User: How does this 70-residue minibinder sit on its target, the transcriptional regulator MraZ from Acidithiobacillus ferrooxidans?

Target: MFRGTHRHSLDSKGRMNVPARFRDWLNAHCDGQLVVTIDAQSQKGERCLVAYPLPTWEKVERRIAELPSNNPAARQFQRLFVGQSEELRLDAQARILLSPNLRKFAELDKELVLVGQIDKFEIWDAARWDACQETWLSGADGFACLGDLVL

Starting binder: SEAEEEADRLYAAFLNSLASEDDLPAAFGRYLRSSIRVAERSGDPELLRQARQLTRDYRELVERHRRANQ

Predicted complex (target, then binder):
């Protein structure tokens, strides 16, 4: 479904294109409809957005609604994850408009990287993606920077 | 605290898995096991209380799915 890394730009109004294969899939399966929200696993310096095809998002919403939950921390994260979600539709030029709030969360500048995640895709600031990728590749030789939390 | 931050990351990872997972009880069970480990390691009374509640939630979820398959 959604594969690979794709570099795109964000215009001054907050519009971004999606790759042709992502556009074609979205148009064919859900009339260009998607939901964008914050990535729940975002950390400082590694913040991104996640885009779900609308049917995929509805599955996630149903599953969240089915959970018995009395955990305040879980409700706080659900409030952010669901509460920051925005339903969007590809326009005639295969673009979406990212709200200022979402752009601020992910600290997006003019260059973006879209990362396919099979049934969804991520939206990163390009410079931050490159820095994260460099860190991950440096840890591939047996030193996991994320696993060494300086304890 | 560091344990609270780790617990938050576990829940976030669970949420991120929901789109691709077909077995909700199994996904919740993995989240539960990790949450218990964090709570026990930390000794934090609030995290231990939350882990006990998650265990009850898991049992309810499993039972609900078991009945649906009959």
């Amino acid at each position: 479904m959604f594969r690979g890394t794709h570099r795109h730009s964000l215009d001054s109004k907050g519009r971004m294109n999606v790759p042709a294969r992502f556009r074609d899939w979205l148009n064919a399966h859900c009339d260009g409809q998607l939901v964008v929200t914050i990535d729940a696993q975002s950390q400082k310096g590694e913040r991104c957005l996640v885009a779900y095809p609308l049917p995929t998002w509805e599955k996630v919403e149903r599953r969240i609604a089915e959970l018995p939950s009395n955990n305040p921390a879980a409700r706080q994260f659900q409030r952010l994850f669901v509460g920051q979600s925005e339903e969007l539709r590809l326009d005639a030029q295969a673009r979406i408009l990212l709200s200022p709030n979402l752009r601020k969360f992910a600290e997006l500048d003019k260059e973006l990287v879209l990362v396919g995640q099979i049934d969804k895709f991520e939206i990163w600031d390009a410079a931050r993606w490159d820095a994260c990728q460099e860190t991950w590749l440096s840890g591939a030789d047996g030193f996991a920077c994320l696993g060494d939390l300086v304890l | 605290s560091e344990a609270e931050e780790e617990a938050d990351r576990l829940y976030a990872a669970f949420l991120n898995s929901l789109a691709s997972e077909d077995d909700l009880p199994a996904a919740f069970g993995r989240y539960l096991r990790s949450s218990i480990r964090v709570a026990e390691r930390s000794g934090d009374p609030e995290l231990l209380r939350q882990a006990r509640q998650l265990t009850r939630d898991y049992r309810e979820l499993v039972e609900r799915h078991r009945r649906a398959n009959q």

Expert: Helix 1 makes most of the contacts. Its Y11, F14, L15 and L18 lie across a nonpolar target surface that includes V60, I64, L67 and F77, while its N16 hydrogen-bonds to target D39 and Q41. In the following loop, binder D22 pairs with target K59. Helix 2 touches target L67, and helix 3 runs past target E66, P68 and N70. All structures and binding effects here are computed, and only experiments could confirm them.

Each trial is compared with the parent sequence, meaning the best design so far.

User: The first trial makes two binder replacements, Y to F at position 11 and D to E at position 57. The tyrosine touches target A74 and F77, and the aspartate, in helix 3, touches target P68. What happens?

Expert: The pair is predicted to be neutral. F11 keeps those neighbours and adds target Q78, while the longer E57 hydrogen-bonds to target N70. The tyrosine's hydroxyl seems dispensable in this setting.

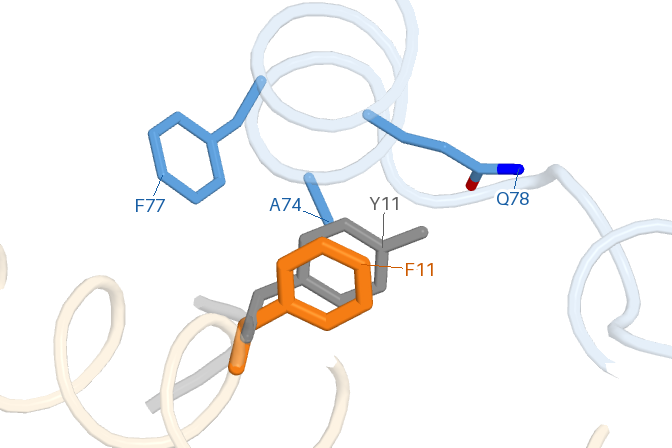
Y to F at position 11, with the old side chain gray, the new one orange, and target A74, F77 and Q78 blue. Throughout, dashed lines are the polar contacts of just the one model drawn; a bond that most other predictions lack is treated as absent in the text.

User: What about Y to F at position 11 with N to I at position 16? Besides target D39 and Q41, N16 reaches target K120 through a backbone hydrogen bond.

Expert: This ranks far worse, and the binder has no reliable placement. Isoleucine's side chain cannot hydrogen-bond, which may contribute, but there are no trustworthy contacts to check.

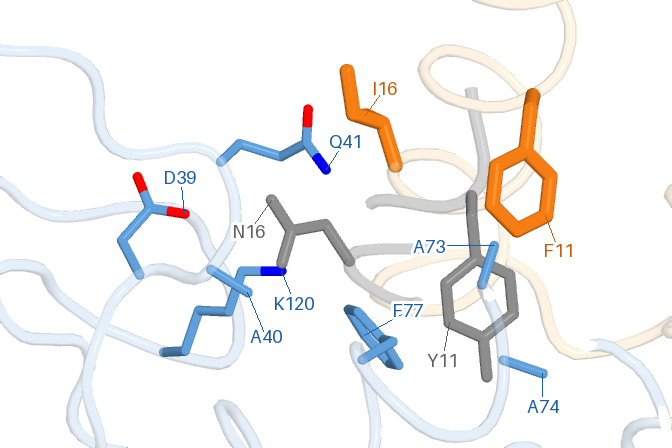
N to I at position 16 and Y to F at position 11, near target D39, Q41 and F77.

User: And D to V at both positions 8 and 57, which touch target F77 and P68 respectively?

Expert: The modelled interaction gets weaker. Both valines keep those partners, and V8 adds target A73, but binder Y11 loses target F77 and binder L24 loses target L67. Those losses may outweigh the new nonpolar contacts.

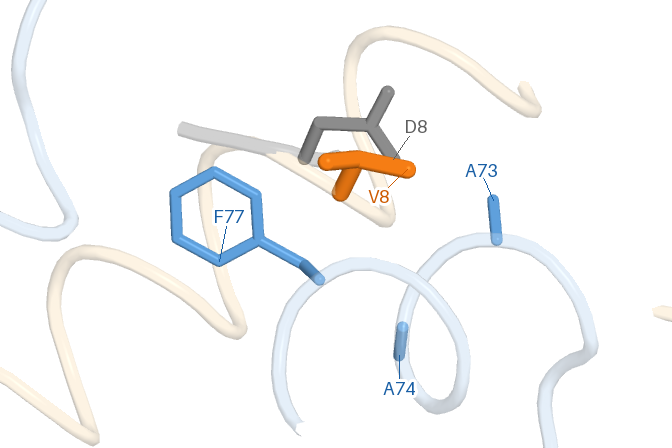
D to V at position 8, beside target A73, A74 and F77.

User: How about Y to Q at position 11 and F to S at position 14? Between them, these rings cover target A74, F77 and L67.

Expert: The pair is predicted to be strongly deleterious, leaving the binding arrangement uncertain. Smaller, polar side chains probably suit this greasy surface poorly, though neither replacement is tested alone.

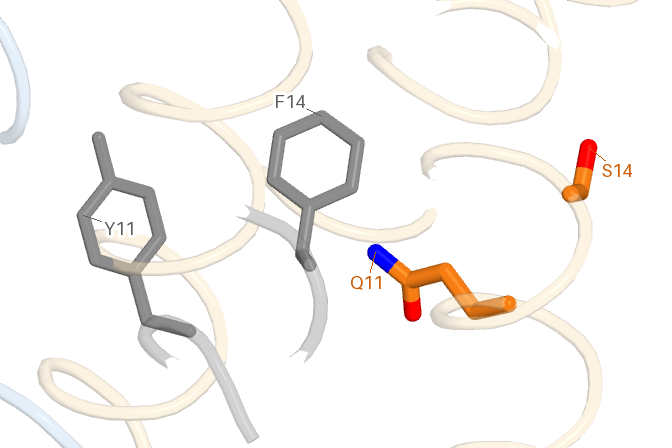
Y to Q at position 11 and F to S at position 14, with the old binder laid onto the new pose.

User: Next come Y to F at position 11, N to I at position 16, L to D at position 24 and D to E at position 57. L24, in helix 2, rests against target L67. How do they fare?

Expert: The design ranks about the same, in a different pose. F11 meets target L67, A73, A74 and F77, I16 only grazes target Q41, and D24 and E57 make no lasting contact. The rearrangement may explain why the replacements at 11 and 16, so costly as a pair, are tolerated here.

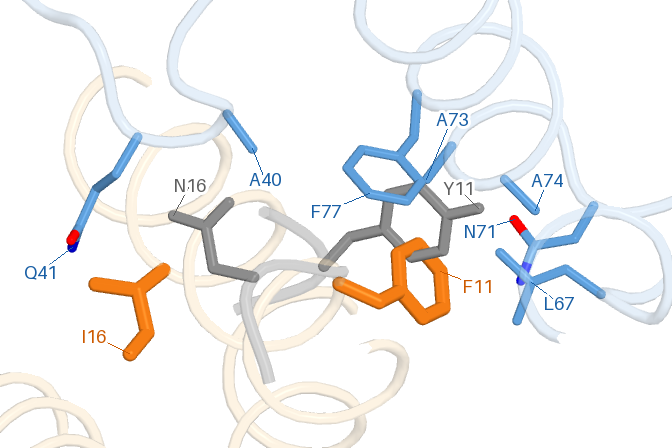
Y to F at position 11 and N to I at position 16, with target Q41, L67, A74 and F77.

User: What does N to K at position 16 do alone, beside target D39 and Q41?

Expert: The modelled interaction is essentially unchanged. K16 forms salt bridges with target D39 and E122 and still hydrogen-bonds to target Q41. Lysine appears to suit this acidic spot, but losses elsewhere, such as binder L18 leaving target V60, may offset that.

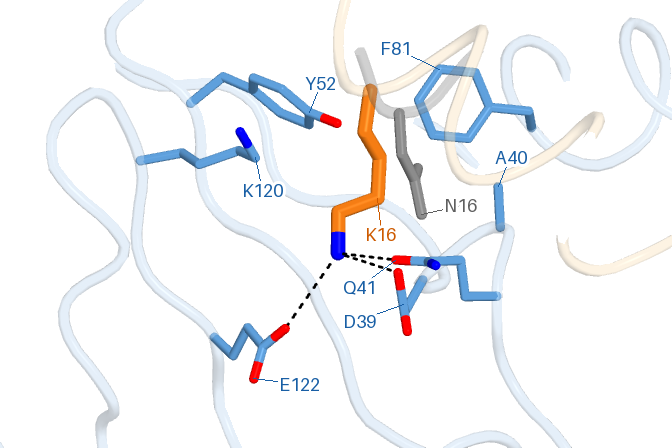
N to K at position 16, among target D39, Q41, K120 and E122.

User: And L to M at position 15, where leucine sits against target A40 and I64?

Expert: It ranks worse. M15 keeps target I64 but trades target A40 for F77, and binder D8 and A12 lose contacts. Branched leucine probably fits this space better than flexible methionine.

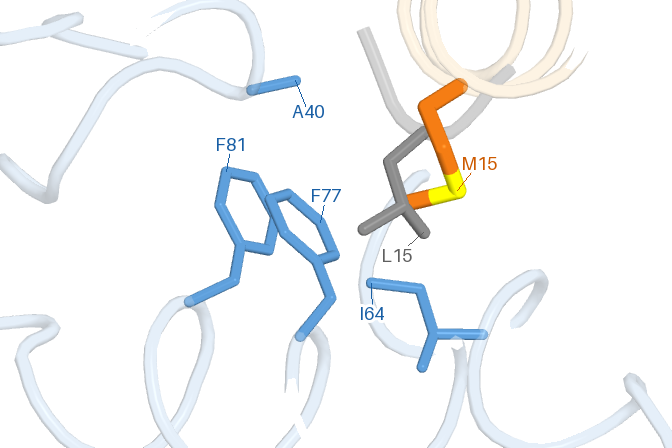
L to M at position 15, with target A40, I64, F77 and F81.

User: Consider D to V at position 8, Y to V at position 11, L to Q at position 18 and E to V at position 60. The first two positions contact target F77, L18 contacts target V60 and R63, and binder E60 contacts target P68.

Expert: The modelled interaction gets much weaker, and no dependable pose emerges. Losing the ring at 11 and making 18 polar could strip away nonpolar contact, but the four effects cannot be separated.

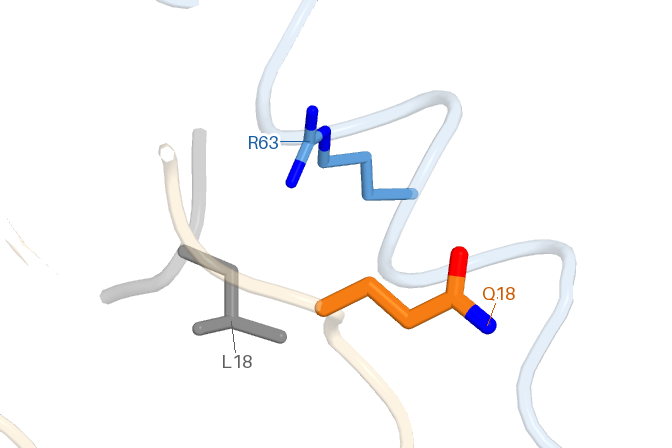
L to Q at position 18 near target R63, with the old binder laid onto the new pose.

User: What about A to G at position 12 and S to R at position 20, both in helix 1? A12 touches target A40 and Q41, while S20 just brushes target D119.

Expert: This ranks better and becomes the parent sequence. R20 lies against target D119 and forms a salt bridge with it, despite the positive target K120 nearby. G12 keeps only faint contact. The charge pair is a plausible cause, although glycine's share is unknown.

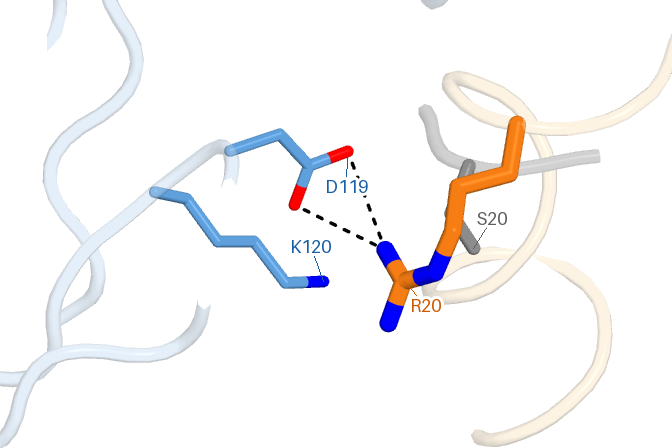
S to R at position 20, beside target D119 and K120.

User: In this parent sequence, Y11 also hydrogen-bonds to target Q78. What follows from Y to F at position 11 with R to G at position 20, the partner of target D119?

Expert: They are predicted to be highly deleterious, and the binder cannot be placed with confidence. The hydroxyl and the charge both disappear, and glycine may also loosen the helix.

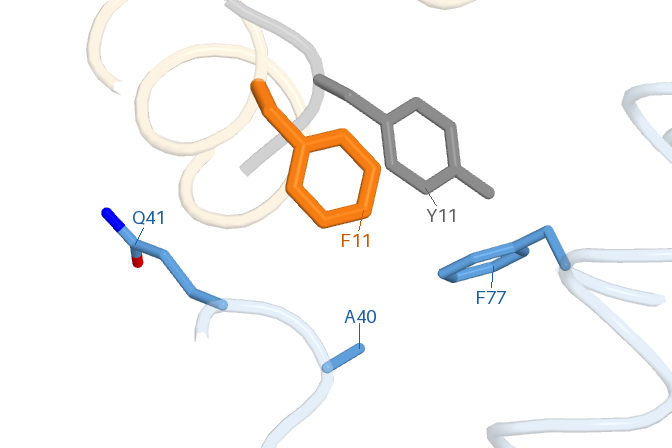
Y to F at position 11 near target A40, Q41 and F77, with the old binder laid onto the new pose.

User: Does V to I at position 62 matter? This helix 3 valine has no consistent target contact.

Expert: It ranks slightly worse. I62 also stays off the target, while binder R9 loses its contact with target Q43. The contacts offer no clear explanation.

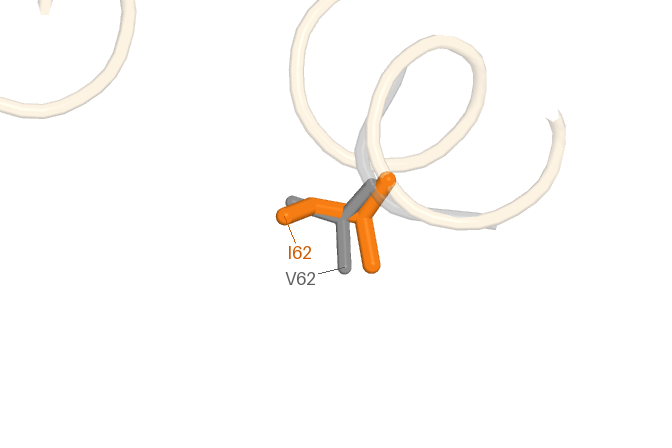
V to I at position 62, with no target residue close enough to draw.

User: How about D to L at position 8, against target F77, and H to R at position 65, which skims target E66 from helix 3?

Expert: The ranking hardly moves. L8 still touches target F77. R65 forms a salt bridge with target E66 but also approaches target R63, so attraction and repulsion may cancel.

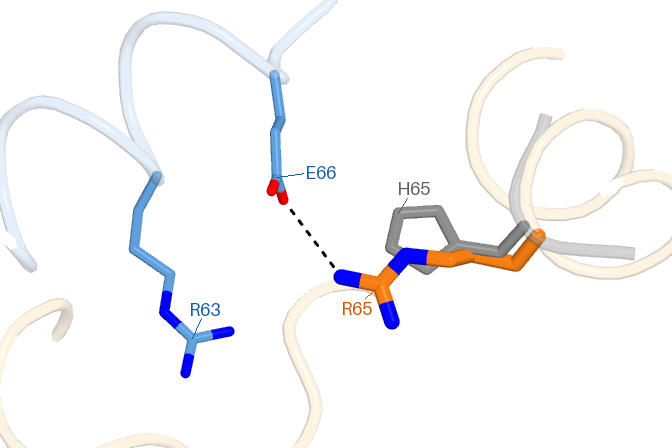
H to R at position 65, with target R63 and E66.

User: Now take D to A at position 8, Y to F at position 11, L to M at position 18 and S to F at position 35. Here L18 touches target V60, R63 and I64, while S35, in helix 2, has no regular partner.

Expert: The combination is predicted to be deleterious. A8 loses target F77, F11 gains target L67 but loses the bond to target Q78, and M18 retains only target R63. F35 stays unengaged. Thinner contact along helix 1 is a likely cause.

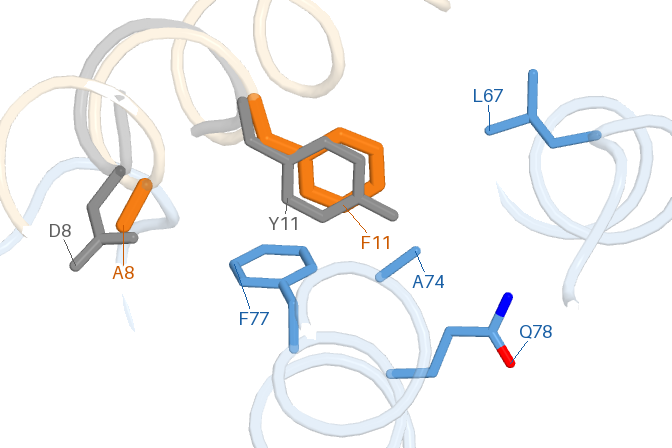
Y to F at position 11 and D to A at position 8, with target L67, A74, F77 and Q78.

User: And Q to E at position 53, where helix 3 meets target N70?

Expert: That replacement is predicted to be neutral. E53 only skirts target N70 and N71, suggesting that the glutamine's contact contributes little.

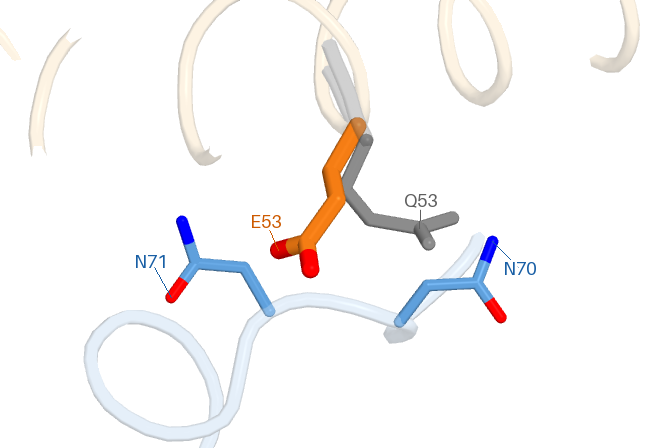
Q to E at position 53, near target N70 and N71.

User: What of F to V at position 14, N to H at position 16, E to L at position 21 and R to K at position 64? F14 touches target L67, and N16 bonds to target D39 and Q41. Binder E21 and R64 have backbone-mediated hydrogen bonds with target R63 and E66 respectively.

Expert: The design ranks far worse, with no credible bound arrangement. Several polar links and a nonpolar contact are disturbed together, so no single cause can be named.

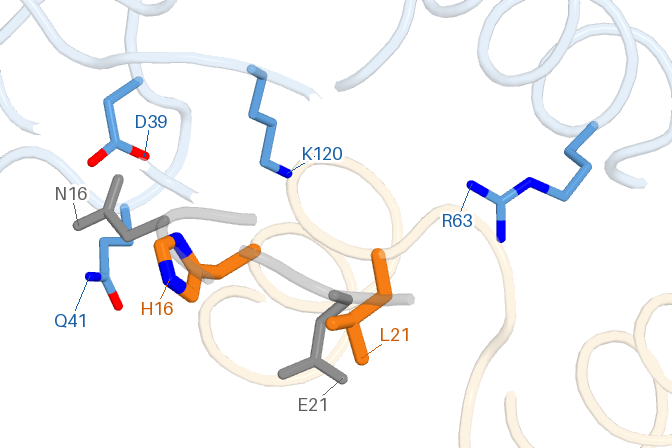
N to H at position 16 and E to L at position 21 near target D39, Q41 and R63, with the old binder laid onto the new pose.

User: Another trial has Y to L at position 11, A to L at position 13, A to Y at position 19 and R to Y at position 20. A13 lightly touches target Q41, A19 has a backbone hydrogen bond to target K59, and R20 pairs with target D119. The result?

Expert: It ranks about level with the parent sequence. L11 covers target A73, A74 and F77, L13 reaches target Q41 and L149, and Y19 lies against target T56, D119 and K120. Y20 makes no stable contact, so the added packing may compensate for the lost salt bridge.

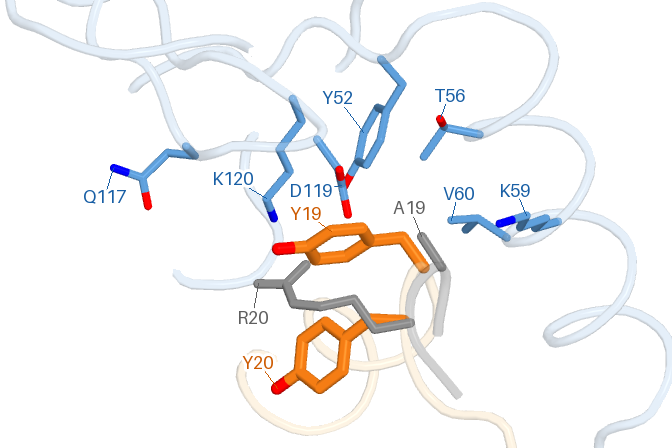
A to Y at position 19 and R to Y at position 20, with target T56, K59, D119 and K120.

User: What does F to L at position 14 do, where the ring rests on target L67?

Expert: The modelled interaction gets stronger, and this becomes the parent sequence, retaining G12 and R20. L14 still touches target L67, while target P68 now meets binder F28 instead of binder E60 and L61. A smaller side chain that remains nonpolar may let the helices settle more comfortably.

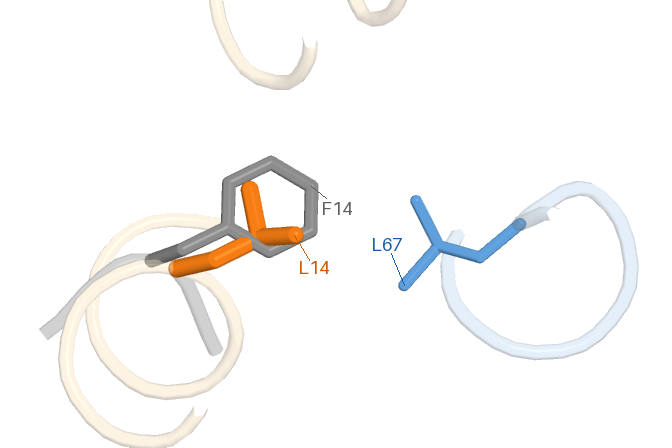
F to L at position 14, beside target L67.

User: Consider L to Y at position 15, N to Y at position 16, L to V at position 18 and A to L at position 19. L15 now touches target A40, I64 and F81, L18 covers target V60, R63 and I64, and N16 and A19 still make their hydrogen bonds.

Expert: The modelled interaction gets far weaker, and the pose shifts. Y15 takes over the bond to target D39, Y16 hardly reaches target Q41, V18 moves toward target L67 and F77, and L19 meets target V60 and F81. The extra bulk probably displaces helix 1.

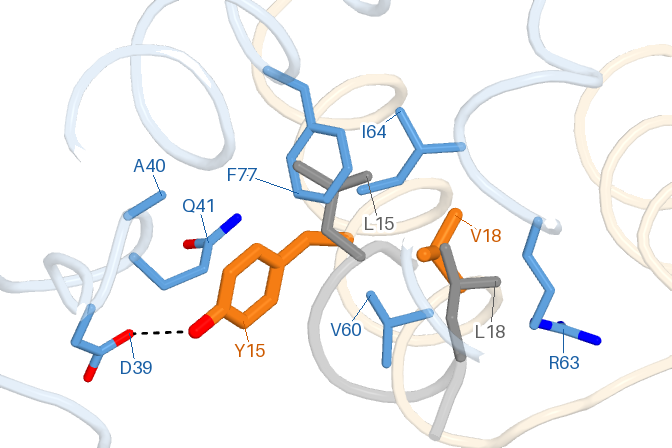
L to Y at position 15 and L to V at position 18, with target D39, A40, I64 and F77.

User: How about E to A at position 2, E to Q at position 4, Y to H at position 58 and V to A at position 62? These sites in helices 1 and 3 have no persistent target contact.

Expert: Together they are predicted to be slightly beneficial, and all four are carried forward. None of the new residues engages the target either, so the contacts do not explain the gain.

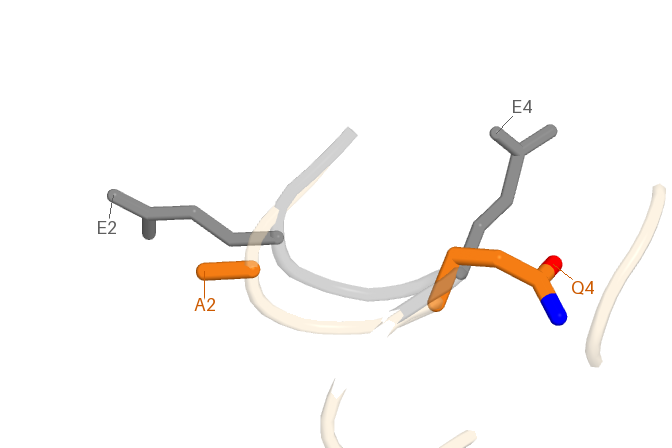
E to A at position 2 and E to Q at position 4, with no target residue close enough to draw.

User: Which design is best overall?

Expert: The one from that trial: SAAQEEADRLYGALLNSLAREDDLPAAFGRYLRSSIRVAERSGDPELLRQARQLTRDHRELAERHRRANQ

It carries A2, Q4, G12, L14, R20, H58 and A62. It ranks far better than the start, and its predicted interface is moderately confident.

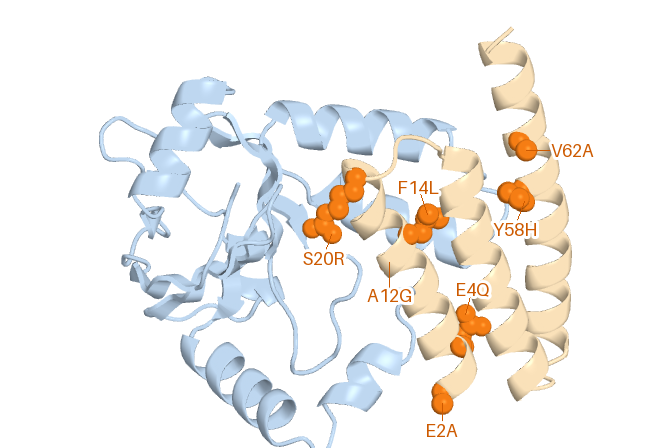
The whole final complex, with the target pale blue, the binder pale orange, and side chains that differ from the start as orange spheres.

User: So what does this target want from a binder?

Expert: The predictions favor a closely fitting nonpolar face on helix 1. Leucine is preferred to phenylalanine at binder position 14, against target L67, and to methionine at 15, against target A40, I64, F77 and F81. Binder L18 covers target V60, R63 and I64. Position 11 appears to need a sizeable hydrophobic group over target A74 and F77: tyrosine also bonds to target Q78, while phenylalanine and leucine are tolerated in some combinations.

Around that face, they favor a hydrogen-bond donor at 16, asparagine or lysine, facing target D39 and Q41, and arginine at 20 facing target D119, a gain seen together with G12. The best design also keeps binder D22 paired with target K59, binder L24 and F28 against target L67, and helix 3 hydrogen-bonded to target E66 and N70.

They disfavor combinations that put small or polar residues on the nonpolar face, or crowd positions 15 and 16 with aromatic rings. Extra contacts at the rim, even salt bridges, often leave predicted binding unchanged.